# Shaping a minibinder for a phosphatase domain

The target is a protein from Actinomycetota that contains a phosphotyrosine protein phosphatase I domain, and the sequence used here may cover just one domain of it. The site combines a long loop with neighbouring helices and strands, offering exposed backbone, charged side chains and patches of nonpolar surface.

Target sequence: MTEPREIVVVCYGNICRSPMGEVLLQRALDERLGEGAILVTSAGIGADDGRPPSQGTIKAMAARGIDLRFTRSTYLTAAHAARAWRLYCMEQYQMDRVRALLDEHPERVMLLDGEEVPDPIGSGQQIYDEVALQIERLLPAVVDDIARAISAEEAPV

The starting minibinder, 63 residues long: QRYKRRRAPFTVKDASGRTWYVLVTARTPVADDDDDDDDDAFENLSPDDPLFQEIAAEVRASQ

In silico complex, binder last:
């Protein structure tokens, strides 16, 4: 079977922001392009493998009918980054560090619609909810850009 | 330790009739110790996988 394009959503620890980005983007792409058209994963540039998402993230996603209790954090390896069709980071410094891992095509490492998403760690639930709302606001433009990029790749020369 | 990460977005309806979208990243030890360059690659879980059924039951029970 042909593997789908993979998009990796990246933050630092992979327990707060990037799990939200992963599930929200996956759902939006499934709706826009069809289920399984794009594989979305997430990882962290300083993650420990195997940690559950923060409670703030679990609760923010539960409010949206999404159950993240069974996701686990993943350290971003160079191999994982190299396999990705695109990577979306939450902050500029993360983007710079991921680009440093890549041998080719650093332009595939981006922010969500060019905007940083602040780290909610150590904050109250309201800040986690605001991060979720911010990501949701950014995603329509991100999804449109992804759809356009795929169309451009598949156009006749 | 090598793990296959499994990912299988699916929906579960709880006892109150609410539908949940569930995302799973499970780590399963590799059964054979072959040289595999894709150790951190994701595989979609089969809908028939016992892990799917276990998670679905837990989502239903937590509501």
């Amino acid at each position: 079977m042909t593997e789908p394009r993979e998009i990796v959503v990246v933050c630092y620890g992979n327990i707060c922001r990037s799990p939200m980005g992963e599930v929200l983007l996956q759902r939006a792409l499934d709706e826009r392009l069809g289920e399984g058209a794009i594989l979305v994963t997430s990882a962290g540039i300083g993650a420990d493998d195997g940690r559950p998402p923060s409670q703030g993230t679990i609760k923010a996603m539960a409010a949206r009918g999404i159950d993240l209790r069974f996701t686990r954090s993943t350290y971003l390896t160079a191999a994982h980054a190299a396999r990705a069709w695109r990577l979306y980071c939450m902050e500029q410094y993360q983007m710079d560090r991921v680009r440093a891992l890549l041998d080719e095509h650093p332009e595939r490492v981006m922010l969500l619609d060019g905007e940083e998403v602040p780290d909610p760690i150590g904050s109250g639930q309201q800040i986690y909810d605001e991060v979720a709302l911010q990501i949701e606001r950014l995603l329509p433009a991100v999804v449109d850009d992804i759809a356009r990029a795929i169309s451009a790749e598949e156009a006749p020369v | 330790q090598r793990y296959k990460r499994r990912r299988a977005p699916f929906t579960v309806k709880d006892a109150s009739g609410r539908t949940w979208y569930v995302l799973v990243t499970a780590r399963t030890p590799v059964a054979d110790d072959d040289d595999d360059d894709d150790d951190d690659a994701f595989e979609n879980l089969s809908p028939d996988d016992p892990l799917f059924q276990e998670i679905a039951a837990e989502v239903r029970a937590s509501q």

Every structure and outcome here comes from computation, so better and worse describe predicted interfaces rather than measured affinities. Each mutant is made from the best design so far, which we call the template, and is compared with it. Substitutions are always in the binder.

## The second strand and the acidic loop

What is the likely effect of Trp20Tyr + Asp40Leu? A large loss in predicted binding. In the template, Trp20 on the binder's second strand lies against target Ala62, Gly65, Ile66 and Asp67. Asp40, in the binder's acidic loop, hydrogen bonds to target Thr77, touches His80 and bonds through its backbone to Arg83. The mutant cannot be placed reliably on the target, and we cannot divide the blame between its substitutions.

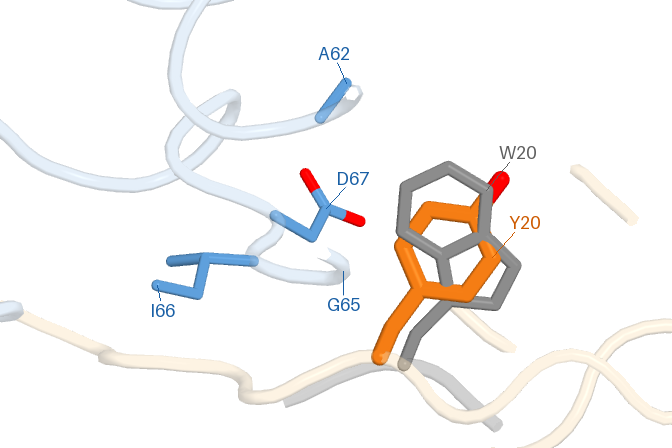
Trp20Tyr beside target Ala62, Gly65, Ile66 and Asp67, with the old side chain gray, the new one orange and the target's residues blue. Here and below, any dashes link polar atoms that lie close in one sampled model; the text goes by what most predictions agree on, which may be fewer bonds.

How does Trp20Leu alone compare with the template? It is predicted to bind far more weakly, and no dependable bound arrangement emerges. Leucine is still hydrophobic, but it probably cannot cover the target surface around Gly65 as the broad, flat indole of tryptophan does.

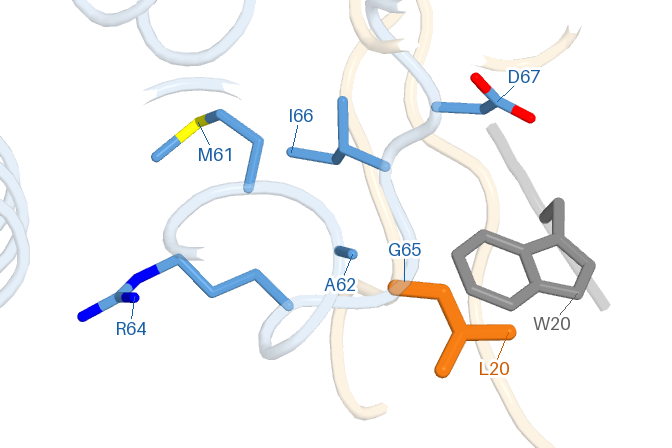
Trp20Leu, laid onto the template's pose, near target Ala62, Gly65, Ile66 and Asp67.

What would you expect from Val22Tyr + Ser62Asp? Expect weaker binding. Binder Val22 rests against target Asp67, and binder Ser62 hydrogen bonds to target Arg69. An aspartate near that arginine sounds attractive, while a tyrosine might crowd the strand, but the mutant's placement is too uncertain to check either idea.

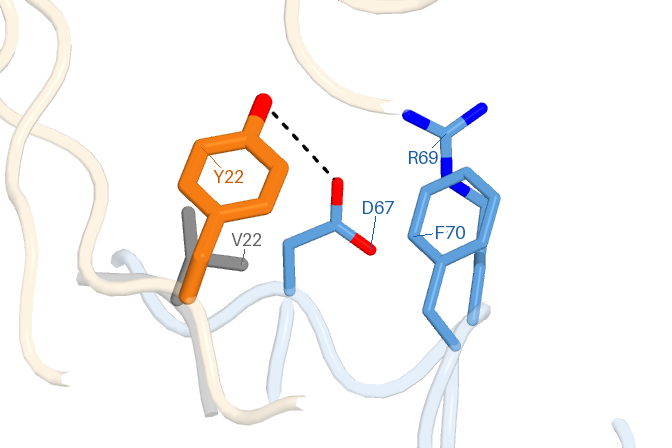
Val22Tyr with target Asp67, Arg69 and Phe70.

## Across the binder's strands

In the model, does Val12Ala + Phe42Trp tighten or loosen the complex? It tightens it, and this mutant becomes the template. Binder position 12 has no lasting contact with the target in either form. On the binder's third strand, Trp42 leans on target Thr41 as phenylalanine did. Elsewhere, binder Thr25 exchanges its packing against target Thr71 for a hydrogen bond to the backbone of Arg72. The larger ring may cover its patch better, though this pair does not isolate its effect.

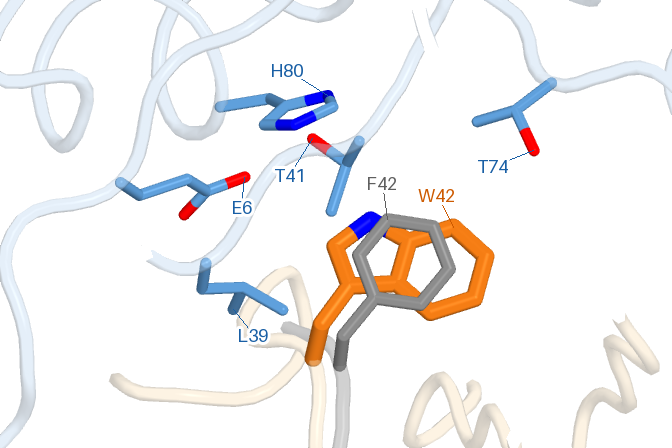
Phe42Trp among target Glu6, Leu39, Thr41, Thr74 and His80.

What is Arg18Ala + Tyr21Phe likely to do? The prediction is a loss in binding. Alanine gives up the hydrogen bond from binder Arg18 to the backbone of target Ala62. Binder Phe21 keeps the tyrosine's packing against target Val23, Arg27 and Ile66, along with its backbone bonds to Gly65 and Asp67, and the backbone of binder Asp39 gains a bond to target Arg83. The arginine's bond is the visible loss, but the missing tyrosine hydroxyl could matter too.

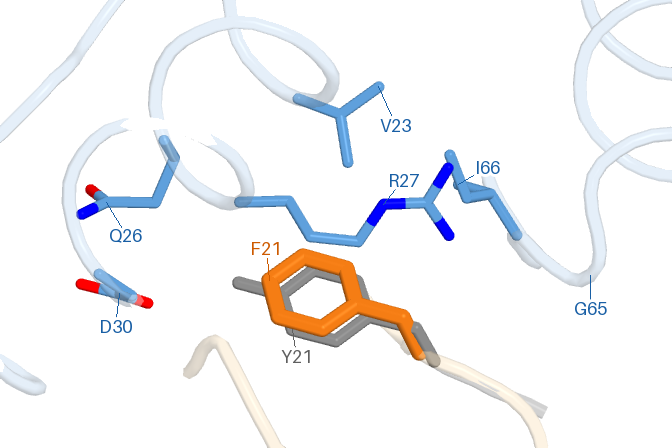
Tyr21Phe with target Val23, Arg27, Asp30 and Ile66.

How does Arg18Trp + Ala41Phe bind relative to the template? More weakly, according to the model. The bond to target Ala62 disappears again, and binder position 41 moves from target Arg83 to Phe70 as the whole binder shifts. Binder Leu45 also reaches target Phe70, and binder Ser46 and Asp49 engage target Arg69. Meanwhile, binder Arg7 loses its hold on target Glu22, Leu39 and Val40. The new contacts apparently fail to repay those they displace.

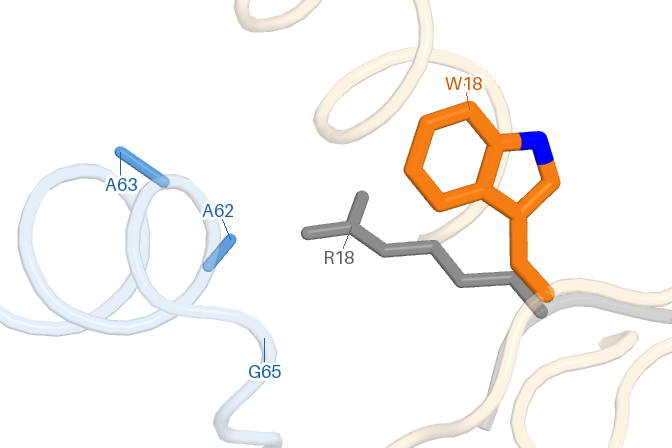
Arg18Trp near target Ala62, Ala63 and Gly65.

## The arginines of the first strand

What should we expect of Arg7Thr? Weaker binding is the prediction. Binder Arg7 forms a salt bridge with target Glu22, hydrogen bonds to Gln26 and the backbone of Val40, and lies along Leu39. Threonine only grazes this region, although binder Thr25 regains its contact with target Thr71. The spot seems to suit arginine's long reach and its positive tip, which can donate hydrogen bonds in several directions.

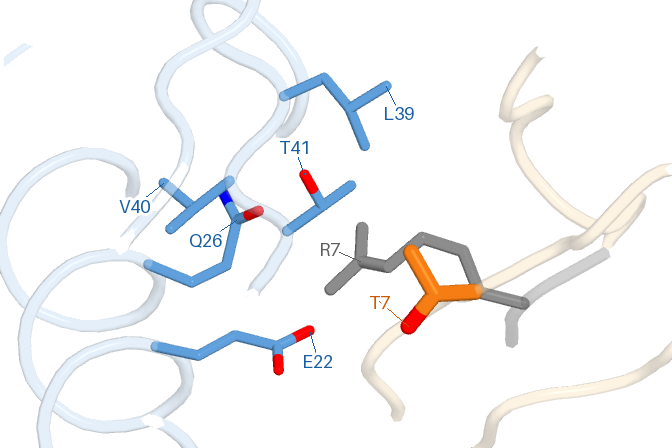
Arg7Thr with target Glu22, Gln26, Leu39, Val40 and Thr41.

Does Arg5Gln tighten or loosen the modelled complex? It loosens it. In the template, binder Arg5 hydrogen bonds to target His80 and the backbone of Tyr75, whereas glutamine merely brushes target Thr74. Binder Tyr21 also loses touch with target Ile66, while binder Thr25 picks up target Thr71. Glutamine can donate hydrogen bonds, but it is probably too short to reach these partners.

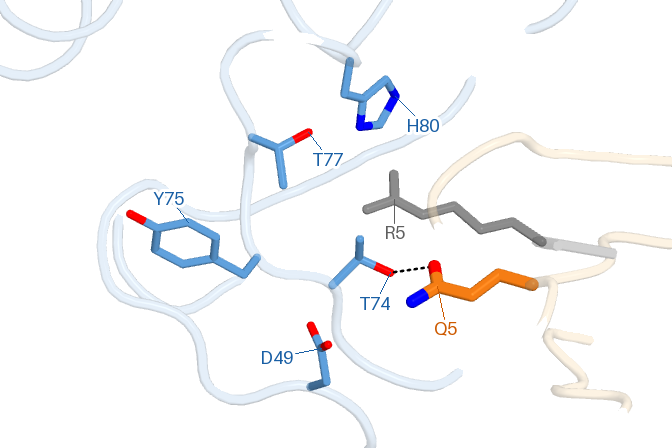
Arg5Gln with target Asp49, Thr74, Tyr75 and His80.

## Along the target's long loop

What is the likely result of Arg18Gln + Val22Leu? A large drop in predicted binding. The substitutions alter the binder residues that meet target Ala62 and Asp67, and the model finds no trustworthy placement for the mutant. Every replacement of binder Arg18 so far accompanies a loss, which suggests that the arginine is useful, but each comes with a second substitution.

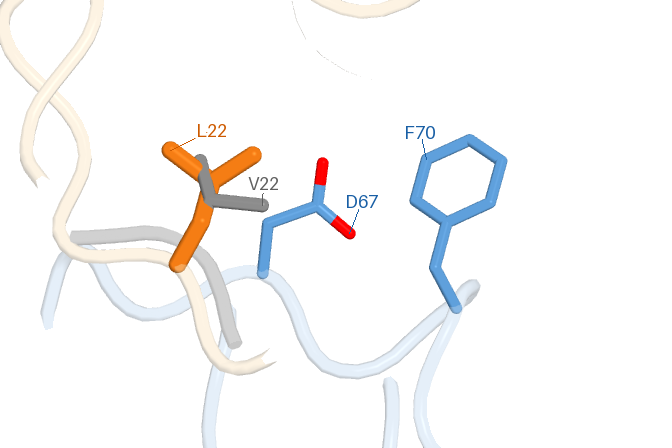
Val22Leu beside target Asp67 and Phe70.

How does Leu23Glu + Val24Leu fare against the template? Its computed binding is far weaker. Binder Leu23 nestles against target Glu22, Leu68 and Thr71 while its backbone pairs with Asp67, and binder Val24 only skims target Phe70 and Thr71. The mutant has no reliable structure with the target, so we can only infer the cause. A carboxylate would be poorly accommodated between a leucine and another glutamate, though Val24Leu may contribute as well.

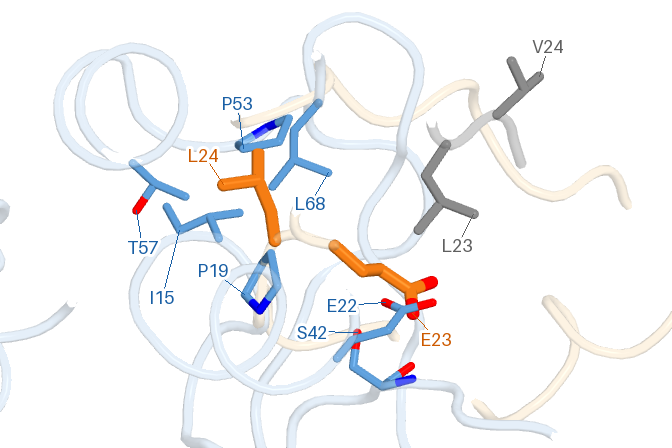
Leu23Glu + Val24Leu, laid onto the template's pose, with target residues including Pro19, Glu22 and Leu68.

What would you predict for Val22Ala + Leu23Gln? Expect much weaker binding. Again the model cannot settle where the binder sits. Alanine trims the side chain next to target Asp67, and glutamine puts a polar amide where leucine met target Leu68. Binder position 23 may dislike polarity even without a charge, since burying an amide costs it its bonds to water, but the pair cannot prove that.

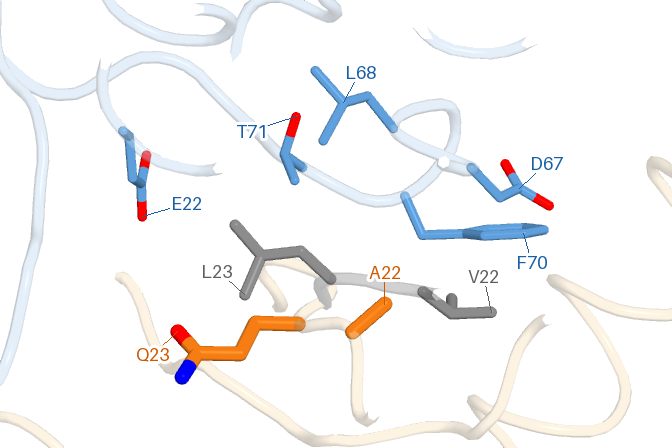
Val22Ala + Leu23Gln, laid onto the template's pose, with target Glu22, Asp67, Leu68, Phe70 and Thr71.

Is the computed complex tighter or looser with Tyr21Lys? Far looser, with no convincing placement of the binder. The template's tyrosine ring lies against target Val23, Arg27 and Ile66, and its backbone pairs with the target's loop. Lysine removes that flat surface and would bring a positive charge close to target Arg27. Either change could account for the result.

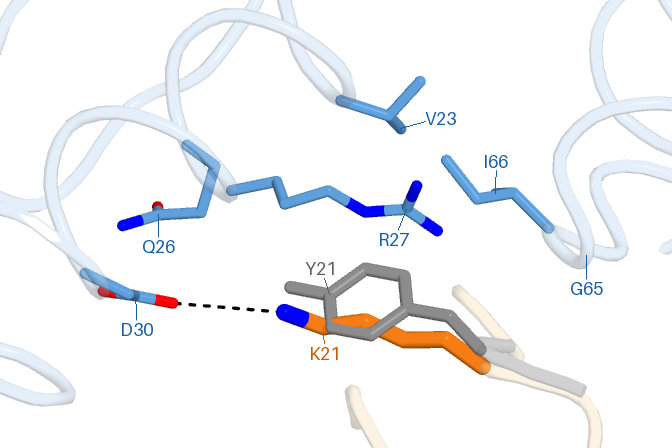
Tyr21Lys among target Val23, Gln26, Arg27, Asp30 and Ile66.

## The second and third strands and the loop between them

What effect is Trp42Glu likely to have? A loss in predicted binding. The tryptophan's contact with target Thr41 goes, and glutamate finds no lasting partner. Binder Val24 and Thr25 settle against target Phe70 and Thr71 respectively, without making up the difference. This single substitution supports the idea that a large ring is useful at binder position 42.

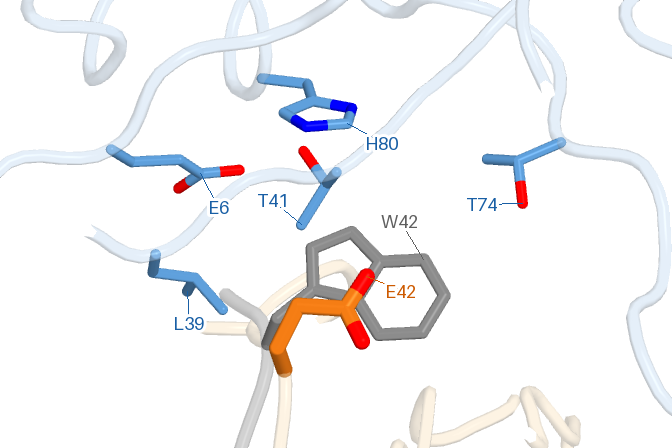
Trp42Glu with target Glu6, Leu39, Thr41, Thr74 and His80.

How does Leu23Ile + Asp37Ser compare with the template? It is modelled as binding more weakly. Binder Ile23 retains the backbone bond to target Asp67 and the packing with Leu68 and Thr71, but touches target Val23 in place of Glu22. Binder position 37 has no steady partner before or after. Binder Arg5 even gains a salt bridge to target Asp49, and binder Thr25 a contact with target Thr71. Isoleucine's branching may fit less well, but the contacts do not clearly explain the loss.

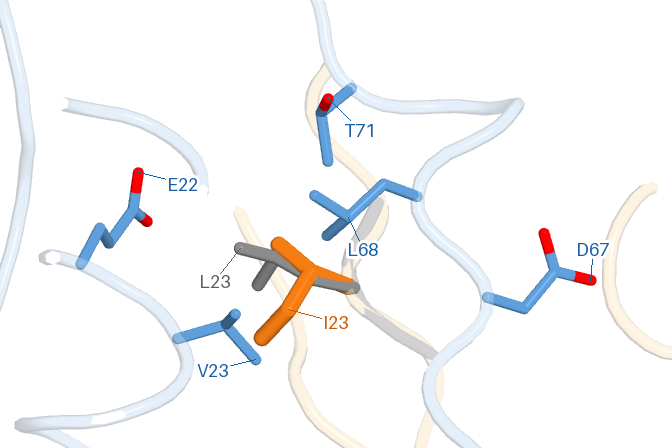
Leu23Ile with target Glu22, Val23, Asp67, Leu68 and Thr71.

What would you expect if we applied Val22Ala + Asp32Glu? Expect stronger binding, and both substitutions pass into the template. Binder Ala22 makes only glancing contact with target Asp67, where valine packed against it, and binder position 32 has no stable contact in either form. Nothing in these contacts accounts for the gain. Since Val22Ala is acceptable here, however, Leu23Gln becomes the likelier cause of the large loss when those two were combined.

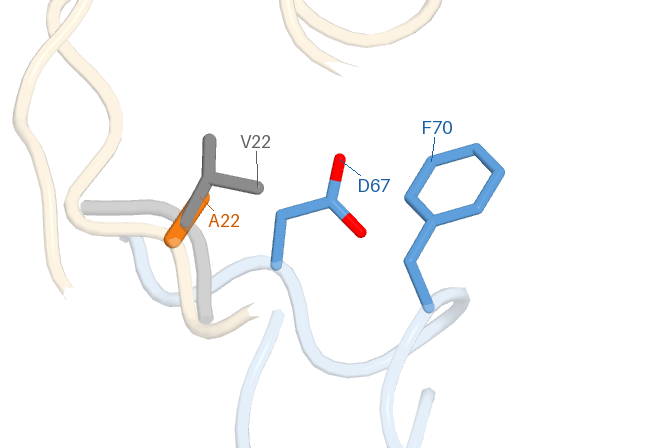
Val22Ala beside target Asp67 and Phe70.

In the model, does Trp42Tyr tighten or loosen the complex? It loosens it. In the current template, binder Trp42 spans target Thr41 and Thr74. Tyrosine keeps the first contact and replaces the second with a hydrogen bond, while binder Ala41 loses contact with target Arg83. Broad coverage by the indole appears to be worth more here than the added polar bond.

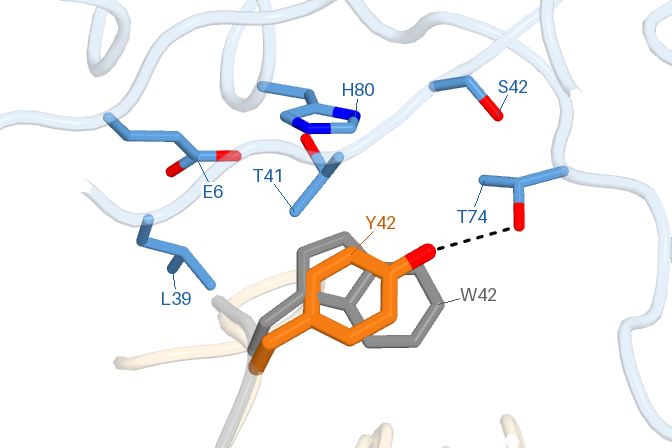
Trp42Tyr with target Leu39, Thr41, Thr74 and His80.

What is the likely effect of Asn44Glu? A gain in predicted binding, so this mutant becomes the template. Position 44 lies on the binder's third strand, and neither side chain holds a steady contact with the target. The substitution earns the credit because it comes alone, but the contacts offer no reason. An effect on the binder's own structure or overall charge is possible.

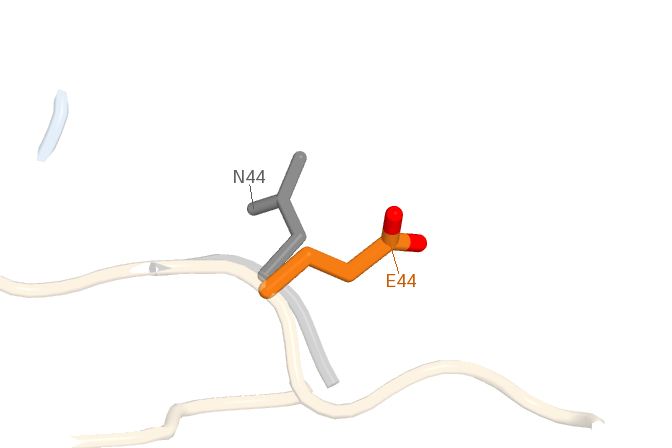
Asn44Glu, with no target residue near enough to be drawn.

How does Asp40Leu on its own compare with the template? It is predicted to bind far more weakly. Leucine keeps the contact with target Ala79 and the backbone bond to Arg83, but loses both the hydrogen bond and the packing with Thr77. Binder Trp42 also slips off target Thr74. The aspartate probably pins the acidic loop by accepting a hydrogen bond, which leucine's side chain cannot do, and this may help position the nearby tryptophan.

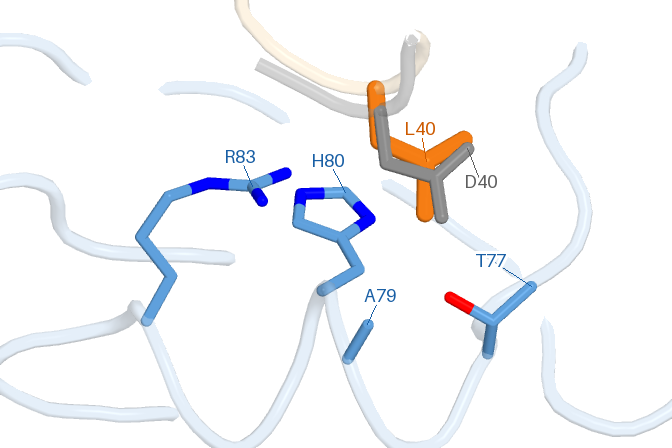
Asp40Leu with target Thr77, Ala79, His80 and Arg83.

## The interface as a whole

The best design carries Val12Ala + Val22Ala + Asp32Glu + Phe42Trp + Asn44Glu. It is predicted to bind far better than the starting design, and its interface is modelled with confidence.

Its sequence: QRYKRRRAPFTAKDASGRTWYALVTARTPVAEDDDDDDDDAWEELSPDDPLFQEIAAEVRASQ

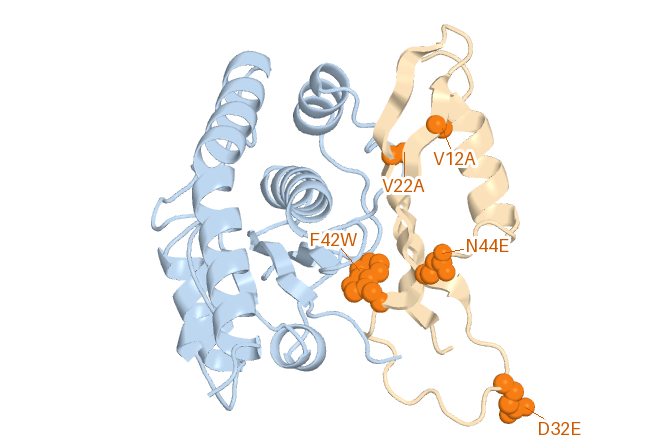
The whole final complex, with the target pale blue, the binder pale orange and the side chains that differ from the start shown as orange spheres.

So what does this target want from a binder? The predictions favor a strand that pairs with the target's long loop, using the backbones of binder residues 21, 23 and 25 to meet target Gly65, Asp67 and Phe70. Along that strand they favor a broad tryptophan at 20, an aromatic tyrosine at 21 and, on the evidence of paired substitutions, leucine at 23. A small alanine suffices at 22. The binder's helix also covers target Phe70 with its own Ile55, Glu58 and Val59, although no mutant tests them.

Around this core, the predictions favor long arginines at binder positions 5 and 7, reaching target Tyr75 and His80 in the first case and Glu22 and Gln26 in the second, and probably another at 18. They also favor aspartate at binder position 40 for target Thr77, tryptophan at 42 over target Thr41 and Thr74, and glutamate at 44 for reasons the contacts do not reveal.

They count against shortening those arginines, shrinking either tryptophan, putting lysine at binder position 21 or a polar group at 23, and making position 40 hydrophobic. Fresh contacts are no assurance of improvement either, since several mutants gain them and are still predicted to bind more weakly.